Researcher: The binder covers a patch of strands and adjoining loops on a DUF1499 domain-containing protein from Alphaproteobacteria, where acidic side chains lie among hydrophobic ones.

The target sequence is: MPTASGIVDEPGGARGFLPMADAGAGLDRLAALVEATPRATRLAGSVDEGRITWVVRSAVWGFPDYVTAEAGPEGLAVWSRLRYGRSDLGMNRARLEAWFARL

The starting antibody Fv is: VH: QVQLQQPGAELVRPGASVKLSCKASGYTFTDAVMNWFKQRPDQGLEWIGRIIPDTGRIHYNQKFKDKAILTVDRSSSTAYMQLSSLTSEDSAVYYCTRKDVPYGSPGGKEYWGQGTSVTVSS VL: DVVMTQTPLSLPVSLGDQASISCRSSQTLKDFFGITYLHWYLQKPGQSPKLLIYKVSNRYSGVPDRFSGSGSGTDFTLKISRVEAEDLGVYFCSQSSRLPITFGGGTKLEIK

Predicted structure:
């Protein structure tokens, strides 16, 4: 897991960290971005609980990716990963990059 | 260099209130978290709460939610803690701290004031 | 609240000795992402606490490499490889993984 600003690839996914003093506000803004994403559904959590998990499904076959974000004492941590398979062709990294750019 | 300036001492009567100040000379462009701690000689350190100046978000230790009120004045870079209904149990040294969230670096910078000694005396 | 228990309460040493201080938490301090917000502070007489080690094992800026932290889950250790006079004072562990932030009771490092 990165501990400075950045995104790290892993098999089938990516993990990102964005330093911020008010990670709860960051989580709230991220939730708005994720929930505006097509085929994204919140599975669990809330800003008040400090952690949220979503599923984002592909258009054709509905294959799920999971996104979990947590507001920690040093910033916002996000994990985006496939449910199935070994390679996401960089899609989870690209997703995190797009969201972080708007935060 | 960030410094946190606190008054050295406050002498107050039981039942009164006191407003403790913590003046930061500070960075531009740095997110900050301001924490307050209570230390009594035989009781160690207790976290009172924190305030995030950029958003105004506050988190209180439940133990202190009816005792302390945290505010900030962003124009003067000063954090405040008001303690109410003072008793001898409130006699302690109170520290303010500032933790800056660093860009590109782990662990951010952390600054402590020198503390204000509050004495509640009848 | 997470209770932090430090041992020993007092640790007499000779200069040059190795010192070891233990801190145990009542709950795991590891968060969902595997990050552990366990920190060590030194408070010298008449001074405010100063951060030594953050997130278990990371030395804060300016802290000599004779200080090291280790541990996981609920059990954590601070070690000083060769105690110097400037190291004397009271050491606290602290956790910020869960609110409220809590501290251990302190360990006084002092000369025999």
């Amino acid at each position: 897991m990165p501990t400075a600003s950045g995104i790290v690839d892993e098999p089938g996914g990516a993990r990102g960290f964005l330093p911020m003093a008010d990670a709860g506000a960051g989580l709230d803004r991220l939730a708005a971005l994720v929930e505006a994403t097509p085929r994204a559904t919140r599975l669990a959590g809330s800003v008040d609980e400090g952690r949220i998990t979503w599923v984002v499904r592909s258009a054709v076959w509905g294959f799920p990716d999971y996104v979990t974000a947590e507001a920690g004492p040093e910033g916002l941590a996000v994990w985006s990963r496939l449910r199935y398979g070994r390679s996401d062709l960089g899609m989870n990294r690209a997703r995190l990059e797009a969201w972080f750019a708007r935060l | 260099q960030v410094q946190l300036q606190q008054p050295g001492a406050e002498l107050v009567r039981p039942g009164a209130s006191v407003k403790l100040s913590c003046k930061a000379s500070g960075y531009t462009f740095t997110d900050a978290v301001m924490n307050w701690f209570k230390q009594r000689p035989d009781q160690g350190l207790e976290w009172i709460g924190r305030i995030i100046p950029d958003t105004g978000r506050i988190h209180y230790n439940q133990k202190f939610k009816d005792k302390a009120i945290l505010t900030v004045d962003r124009s003067s870079s000063t954090a405040y803690m008001q303690l109410s209904s003072l008793t001898s149990e409130d006699s302690a040294v109170y520290y303010c701290t500032r933790k800056d969230v660093p860009y590109g670096s782990p662990g951010g910078k952390e600054y402590w004031g020198q503390g204000t000694s509050v004495t509640v005396s009848s | 609240d997470v209770v932090m228990t430090q041992t020993p309460l007092s640790l007499p040493v000779s200069l040059g000795d190795q010192a070891s201080i233990s801190c145990r938490s009542s709950q795991t301090l590891k968060d969902f992402f595997g990050i552990t917000y366990l920190h060590w502070y030194l408070q010298k007489p008449g001074q405010s606490p100063k951060l030594l080690i953050y997130k278990v094992s990371n030395r804060y800026s300016g802290v000599p490499d004779r200080f090291s932290g280790s541990g996981s889950g609920t059990d954590f250790t601070l070690k000083i490889s060769r105690v110097e006079a400037e190291d004397l004072g009271v050491y606290f562990c602290s956790q910020s993984s869960r609110l409220p932030i809590t501290f251990g009771g302190g360990t006084k490092l002092e000369i025999k």

Modeller: Every structure and outcome here is a computational prediction, not an assay result. H: and L: mark the binder's heavy and light chains, each numbered sequentially, and target residues have no prefix. Each variant is compared with the template, the best design so far.

Researcher: How does L:Phe32Arg, in CDR-L1, affect affinity for the target?

Modeller: Predicted affinity falls sharply. The phenylalanine lies against Arg51 and Thr68 on the target's strands, whereas the arginine variant has no reliable binding pose. An aromatic ring can rest comfortably along an arginine side chain, but a positive charge there probably repels Arg51.

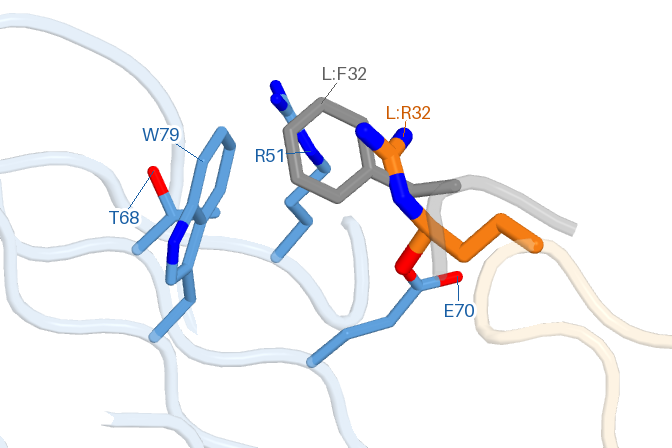
L:Phe32Arg near Arg51, Thr68, Glu70 and Trp79, with the old side chain in gray, the new one in orange and target residues in blue. These views use one predicted model apiece and draw its polar contacts as dashes; the description keeps to bonds found in a majority of the models.

Researcher: Would H:Val33Arg help or hurt the interaction?

Modeller: It is predicted to hurt badly. This CDR-H1 valine makes a small hydrophobic contact with Ala21 in a target loop, and with arginine the complex cannot be placed with confidence. Although acidic Asp22 is nearby, the space seems too tight for a long, charged side chain.

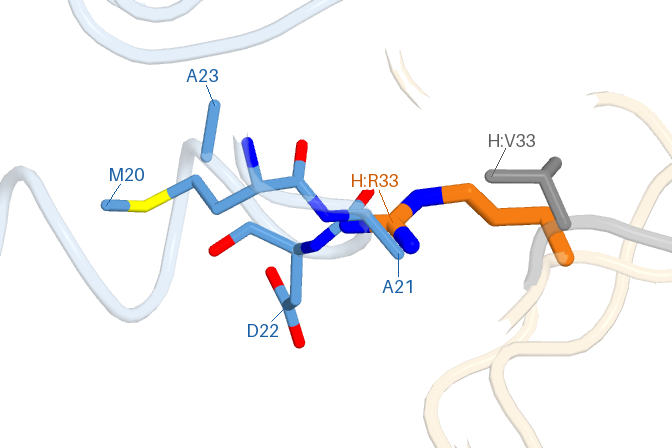
H:Val33Arg laid onto the template's pose, near Met20, Ala21 and Asp22.

Researcher: Would L:Tyr37Trp strengthen the binder's grip?

Modeller: No, the modelled grip weakens. The CDR-L1 tyrosine rests against Pro73 and Glu74. Tryptophan keeps Glu74 but trades Pro73 for Phe17, and the binder shifts. H:Arg50 now reaches Pro73, while L:Phe33 gains Arg15 and loses Glu70 and Val78. The larger ring apparently displaces a better arrangement.

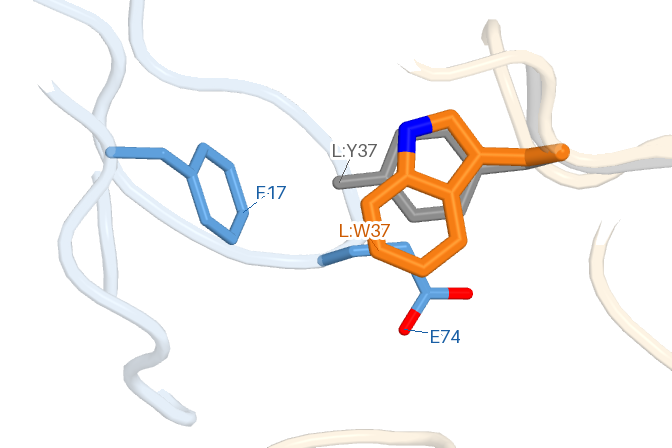
L:Tyr37Trp beside Phe17 and Glu74, with the template laid onto the new pose.

Researcher: Is the H:Arg57Lys variant worse at binding than the template?

Modeller: Yes, it is predicted to be much worse. The arginine, in CDR-H2, lies against Asp22 and forms a salt bridge with it. Lysine keeps the charge, yet no dependable pose emerges. That suggests the reach and flat hydrogen-bonding group of arginine matter too.

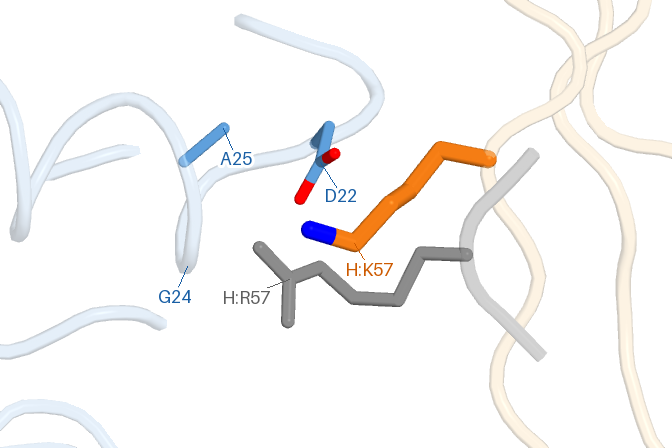
H:Arg57Lys near Asp22, Gly24 and Ala25.

Researcher: Does H:Ile52Met help or hurt?

Modeller: It hurts the computed binding. This CDR-H2 isoleucine touches Ala21 and Asp22, but methionine retains only Asp22, and H:Thr55 fits less closely against that aspartate. A new hydrogen bond from the H:Tyr103 backbone to Glu74 does not compensate. A compact, branched side chain may suit this spot better than a flexible one.

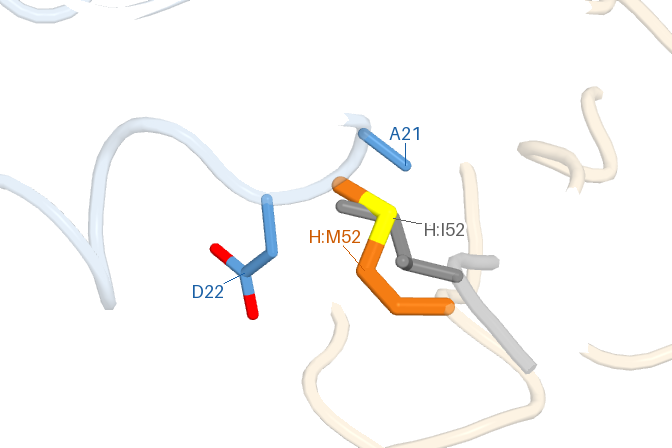
H:Ile52Met beside Ala21 and Asp22.

Researcher: What is the effect of L:Asp31Trp on affinity?

Modeller: Affinity is expected to decrease. The CDR-L1 aspartate sits close to the like charge of Glu70. Tryptophan removes that pairing and spreads over Glu70, Ala71, Gly72 and Pro73, while the L:Phe32 backbone gains a hydrogen bond to Glu70. However, packing is lost between L:Phe33 and Val78, L:Lys55 and Glu74, and H:Thr55 and Asp22. The bulk seems to cost more elsewhere than it gains locally.

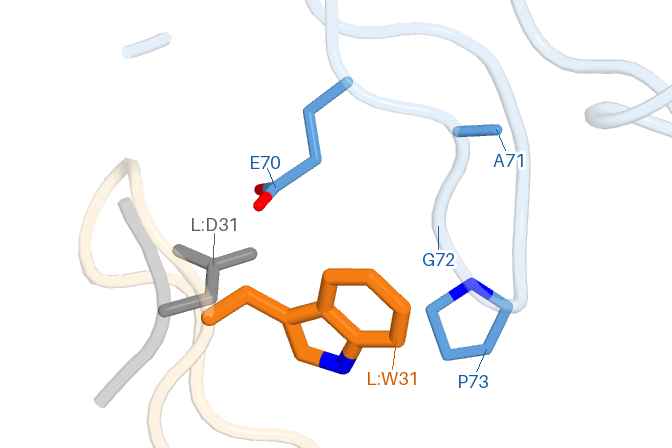
L:Asp31Trp alongside Glu70, Ala71, Gly72 and Pro73.

Researcher: Would L:Tyr37Arg help the interaction or hurt it?

Modeller: It would hurt considerably, according to the prediction. Arginine could in principle pair with Glu74, but the tyrosine's contacts with Pro73 and Glu74 give way to an uncertain pose. Since tryptophan also falls short, the size and shape of the tyrosine ring probably matter here.

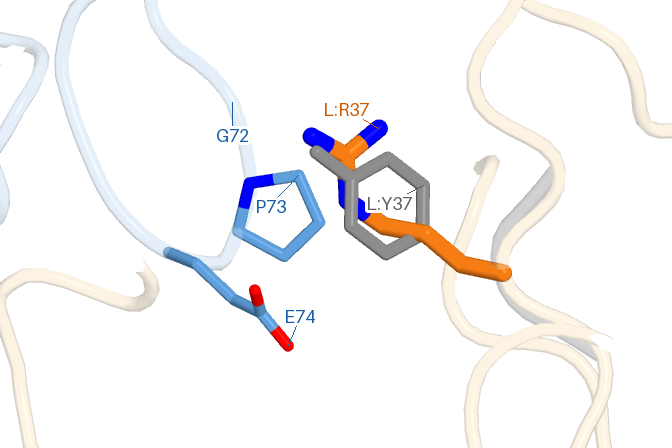
L:Tyr37Arg laid onto the template's pose, near Gly72, Pro73 and Glu74.

Researcher: Would H:Arg57Ala tighten the hold on the target?

Modeller: No, the predicted hold is far weaker. Alanine has neither the charge nor the length to replace the salt bridge to Asp22, and no convincing pose remains. Together with the lysine result, this points to arginine as an anchor.

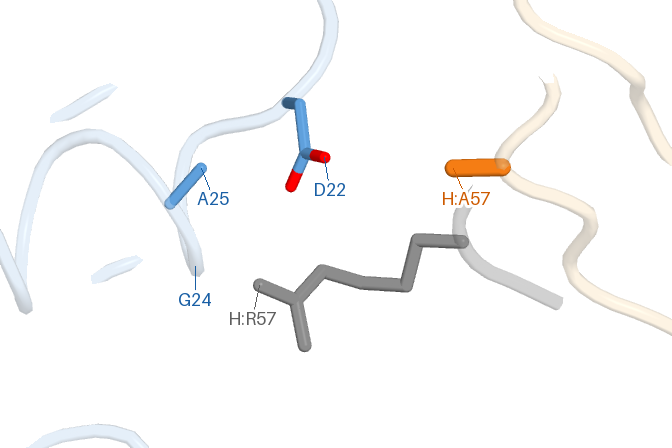
H:Arg57Ala near Asp22, Gly24 and Ala25.

Researcher: Is the H:Ile52Thr variant a poorer binder than the template?

Modeller: No, it is predicted to be about equivalent. Threonine, branched like isoleucine, gives up Ala21 but stays against Asp22 and hydrogen-bonds to it. H:Val33 also reaches Asp22, and H:Arg57 reaches Gly24 and Ala25, while H:Thr55 loses its hydrogen bond and contact with Asp22. Gains and losses appear to cancel, and the template keeps isoleucine.

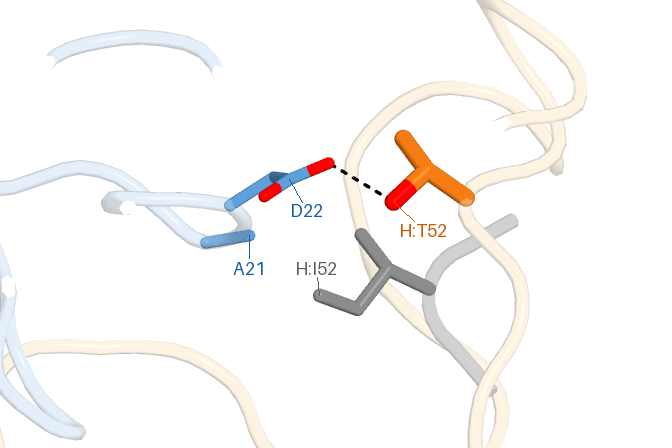
H:Ile52Thr beside Ala21 and Asp22.

Researcher: Does H:Ser105Met, in CDR-H3, help or hurt?

Modeller: It hurts predicted binding severely. The serine has no lasting contact with the target, yet methionine leaves the pose unresolved. The contacts do not explain this, though the larger side chain might disturb the shape of the loop.

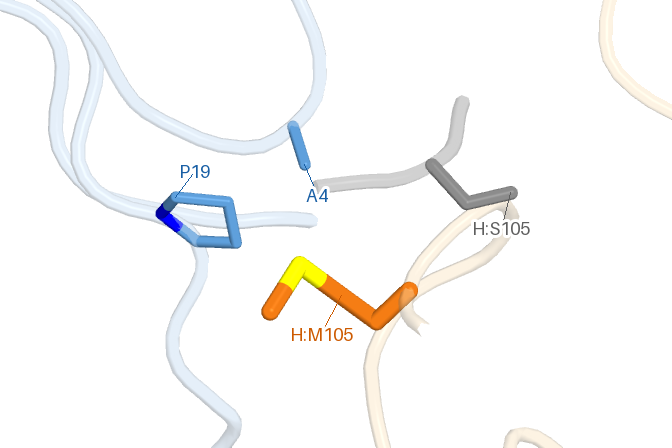
H:Ser105Met near Ala4 and Pro19.

Researcher: How does affinity respond to L:Asp31Asn?

Modeller: Predicted affinity increases. Where aspartate faces Glu70 with a like charge, the neutral amide nestles against it and forms a hydrogen bond. The L:Phe32 backbone also bonds to Glu70, and L:Phe33 gains Ala69. Asparagine likely succeeds by relieving repulsion without tryptophan's bulk. This variant becomes the template.

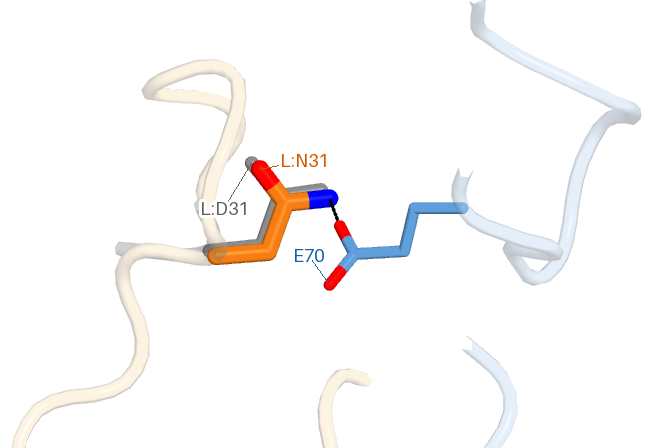
L:Asp31Asn beside Glu70.

Researcher: Would H:Arg57Tyr help or hurt the interaction?

Modeller: It is expected to hurt a great deal. Tyrosine still touches Asp22 but cannot form the salt bridge. H:Asp31 also loses contact with Ala21, and L:Phe33 with Ala69. Neither a ring's bulk nor lysine's charge seems able to substitute for arginine's combination of shape and charge.

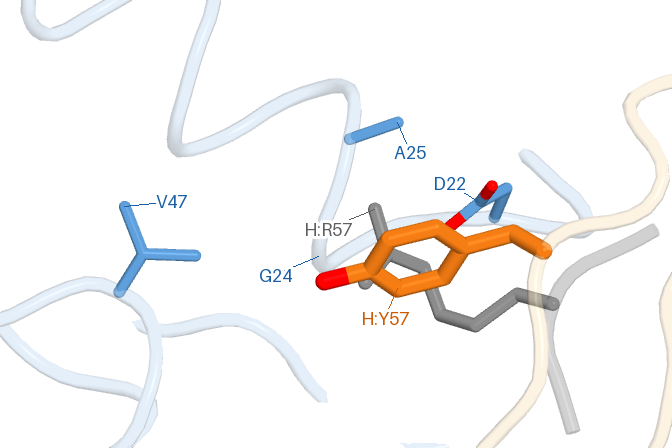
H:Arg57Tyr near Asp22, Gly24, Ala25 and Val47.

Researcher: Would H:Val101Ala strengthen the grip?

Modeller: No, it loosens the modelled grip. In the template, this CDR-H3 valine touches Met20, Ala21 and Glu74, spanning two target loops. Alanine holds none of them steadily, while H:Tyr103 loses its packing against Glu74 and L:Phe33 loses Ala69. The smaller side chain probably leaves a gap.

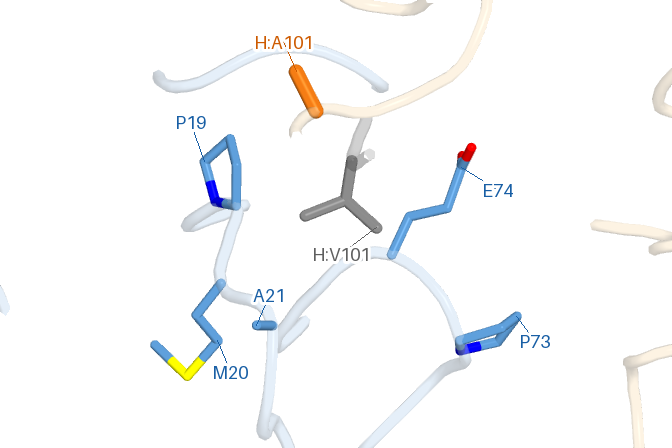
H:Val101Ala among Pro19, Met20, Ala21, Pro73 and Glu74.

Researcher: Does the H:Val101Asp variant bind worse than the template?

Modeller: Yes, far worse in the prediction. The valine's contacts are replaced by no trustworthy pose at all. Aspartate would put a negative charge against hydrophobic Met20 and Ala21 and close to Glu74, which may explain why the loss is larger than with alanine.

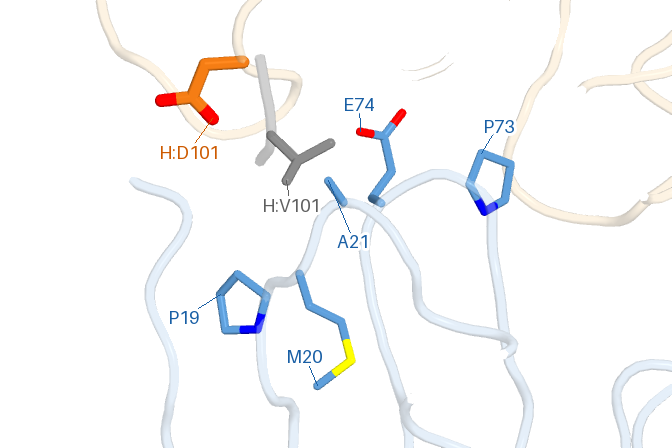
H:Val101Asp among Pro19, Met20, Ala21, Pro73 and Glu74.

Researcher: Does L:Ser96Ile help or hurt?

Modeller: It helps the computed binding. The CDR-L3 serine only grazes Pro73, whereas isoleucine sits firmly against it. Elsewhere, H:Arg57 gains Ala25 and L:Phe33 loses Ala69. The larger nonpolar side chain plausibly fills spare room beside the proline ring. The template now carries this mutation along with L:Asp31Asn.

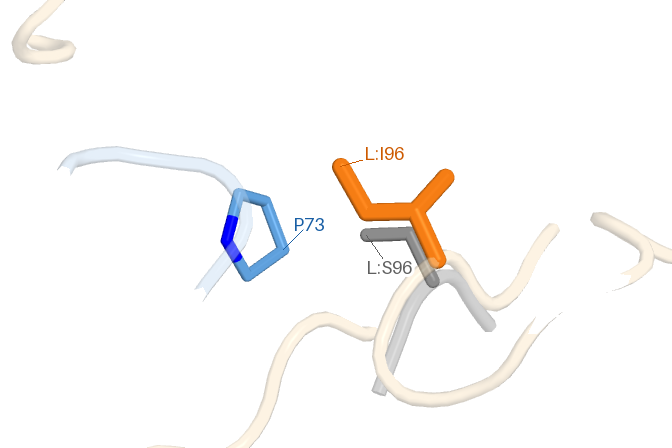
L:Ser96Ile beside Pro73.

Researcher: What does L:Lys55Phe do to affinity?

Modeller: Predicted affinity drops steeply. This CDR-L2 lysine lies against Glu74, forms a salt bridge with it and hydrogen-bonds to Thr3. Phenylalanine can supply neither polar interaction, which is probably why the variant has no well-defined pose.

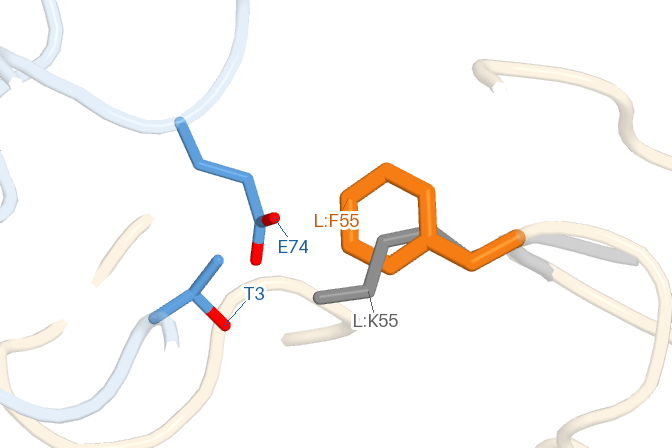
L:Lys55Phe laid onto the template's pose, near Thr3 and Glu74.

Researcher: Would H:Tyr103His help or hurt the interaction?

Modeller: It is predicted to hurt. The CDR-H3 tyrosine leans on Glu74 and hydrogen-bonds to it through its backbone, while histidine keeps no stable target contact. H:Val101 also loses Glu74, and H:Pro102 loses Pro19. Because even the backbone bond disappears, tyrosine may help position the whole loop.

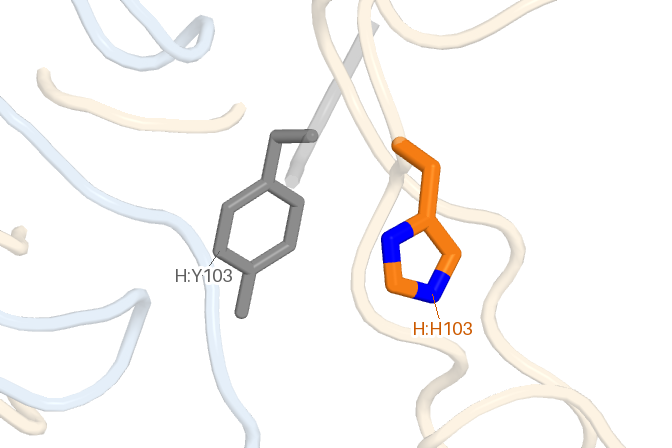
H:Tyr103His with the template laid onto the new pose, and no target residue close enough to be drawn.

Researcher: Which design is best overall?

Modeller: The one carrying L:Asp31Asn/L:Ser96Ile. It is predicted to bind far better than the starting design, though its modelled interface is only moderately certain.

Its sequence is: VH: QVQLQQPGAELVRPGASVKLSCKASGYTFTDAVMNWFKQRPDQGLEWIGRIIPDTGRIHYNQKFKDKAILTVDRSSSTAYMQLSSLTSEDSAVYYCTRKDVPYGSPGGKEYWGQGTSVTVSS VL: DVVMTQTPLSLPVSLGDQASISCRSSQTLKNFFGITYLHWYLQKPGQSPKLLIYKVSNRYSGVPDRFSGSGSGTDFTLKISRVEAEDLGVYFCSQISRLPITFGGGTKLEIK

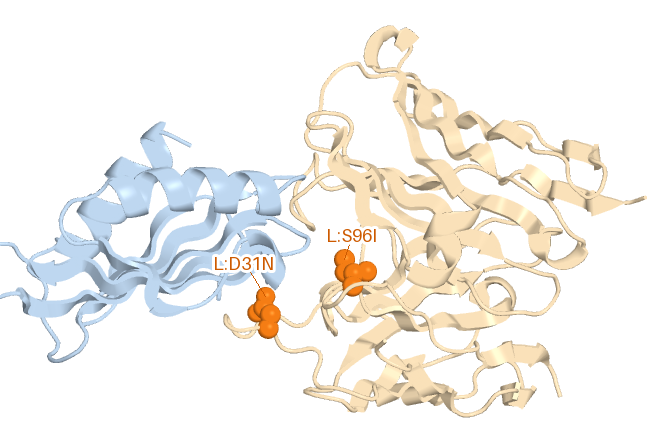
The final complex, with the target in pale blue, the binder in pale orange and the side chains of L:Asp31Asn/L:Ser96Ile as orange spheres.

Researcher: What does this target want from a binder?

Modeller: The predictions favor a specific partner for each acidic residue: H:Arg57 for Asp22, L:Lys55 for Glu74, and a small neutral hydrogen-bond donor, L:Asn31, for Glu70.

Around these, they favor closely fitted side chains. H:Val33 and H:Val101 cover Ala21 and Met20, and H:52 takes a branched residue, either isoleucine or threonine. L:Ile96 and L:Tyr37 meet Pro73, while H:Tyr103 rests against Glu74. On the strands, L:Phe32 lies against Arg51, Thr68 and Trp79. Its neighbor L:Phe33 spans Met1, Glu70 and Ala77 through Trp79, although no variant tests its importance.

They disfavor a negative charge facing Glu70, charged replacements at L:32, L:37, H:33 or H:101, and swapping H:Arg57 even for lysine. They also argue against shrinking H:Val101 or H:Tyr103, and against tryptophan at L:31 or L:37 and methionine at H:52 or H:105. Added size is rewarded only at L:96, where a hydrophobic side chain closes in on Pro73.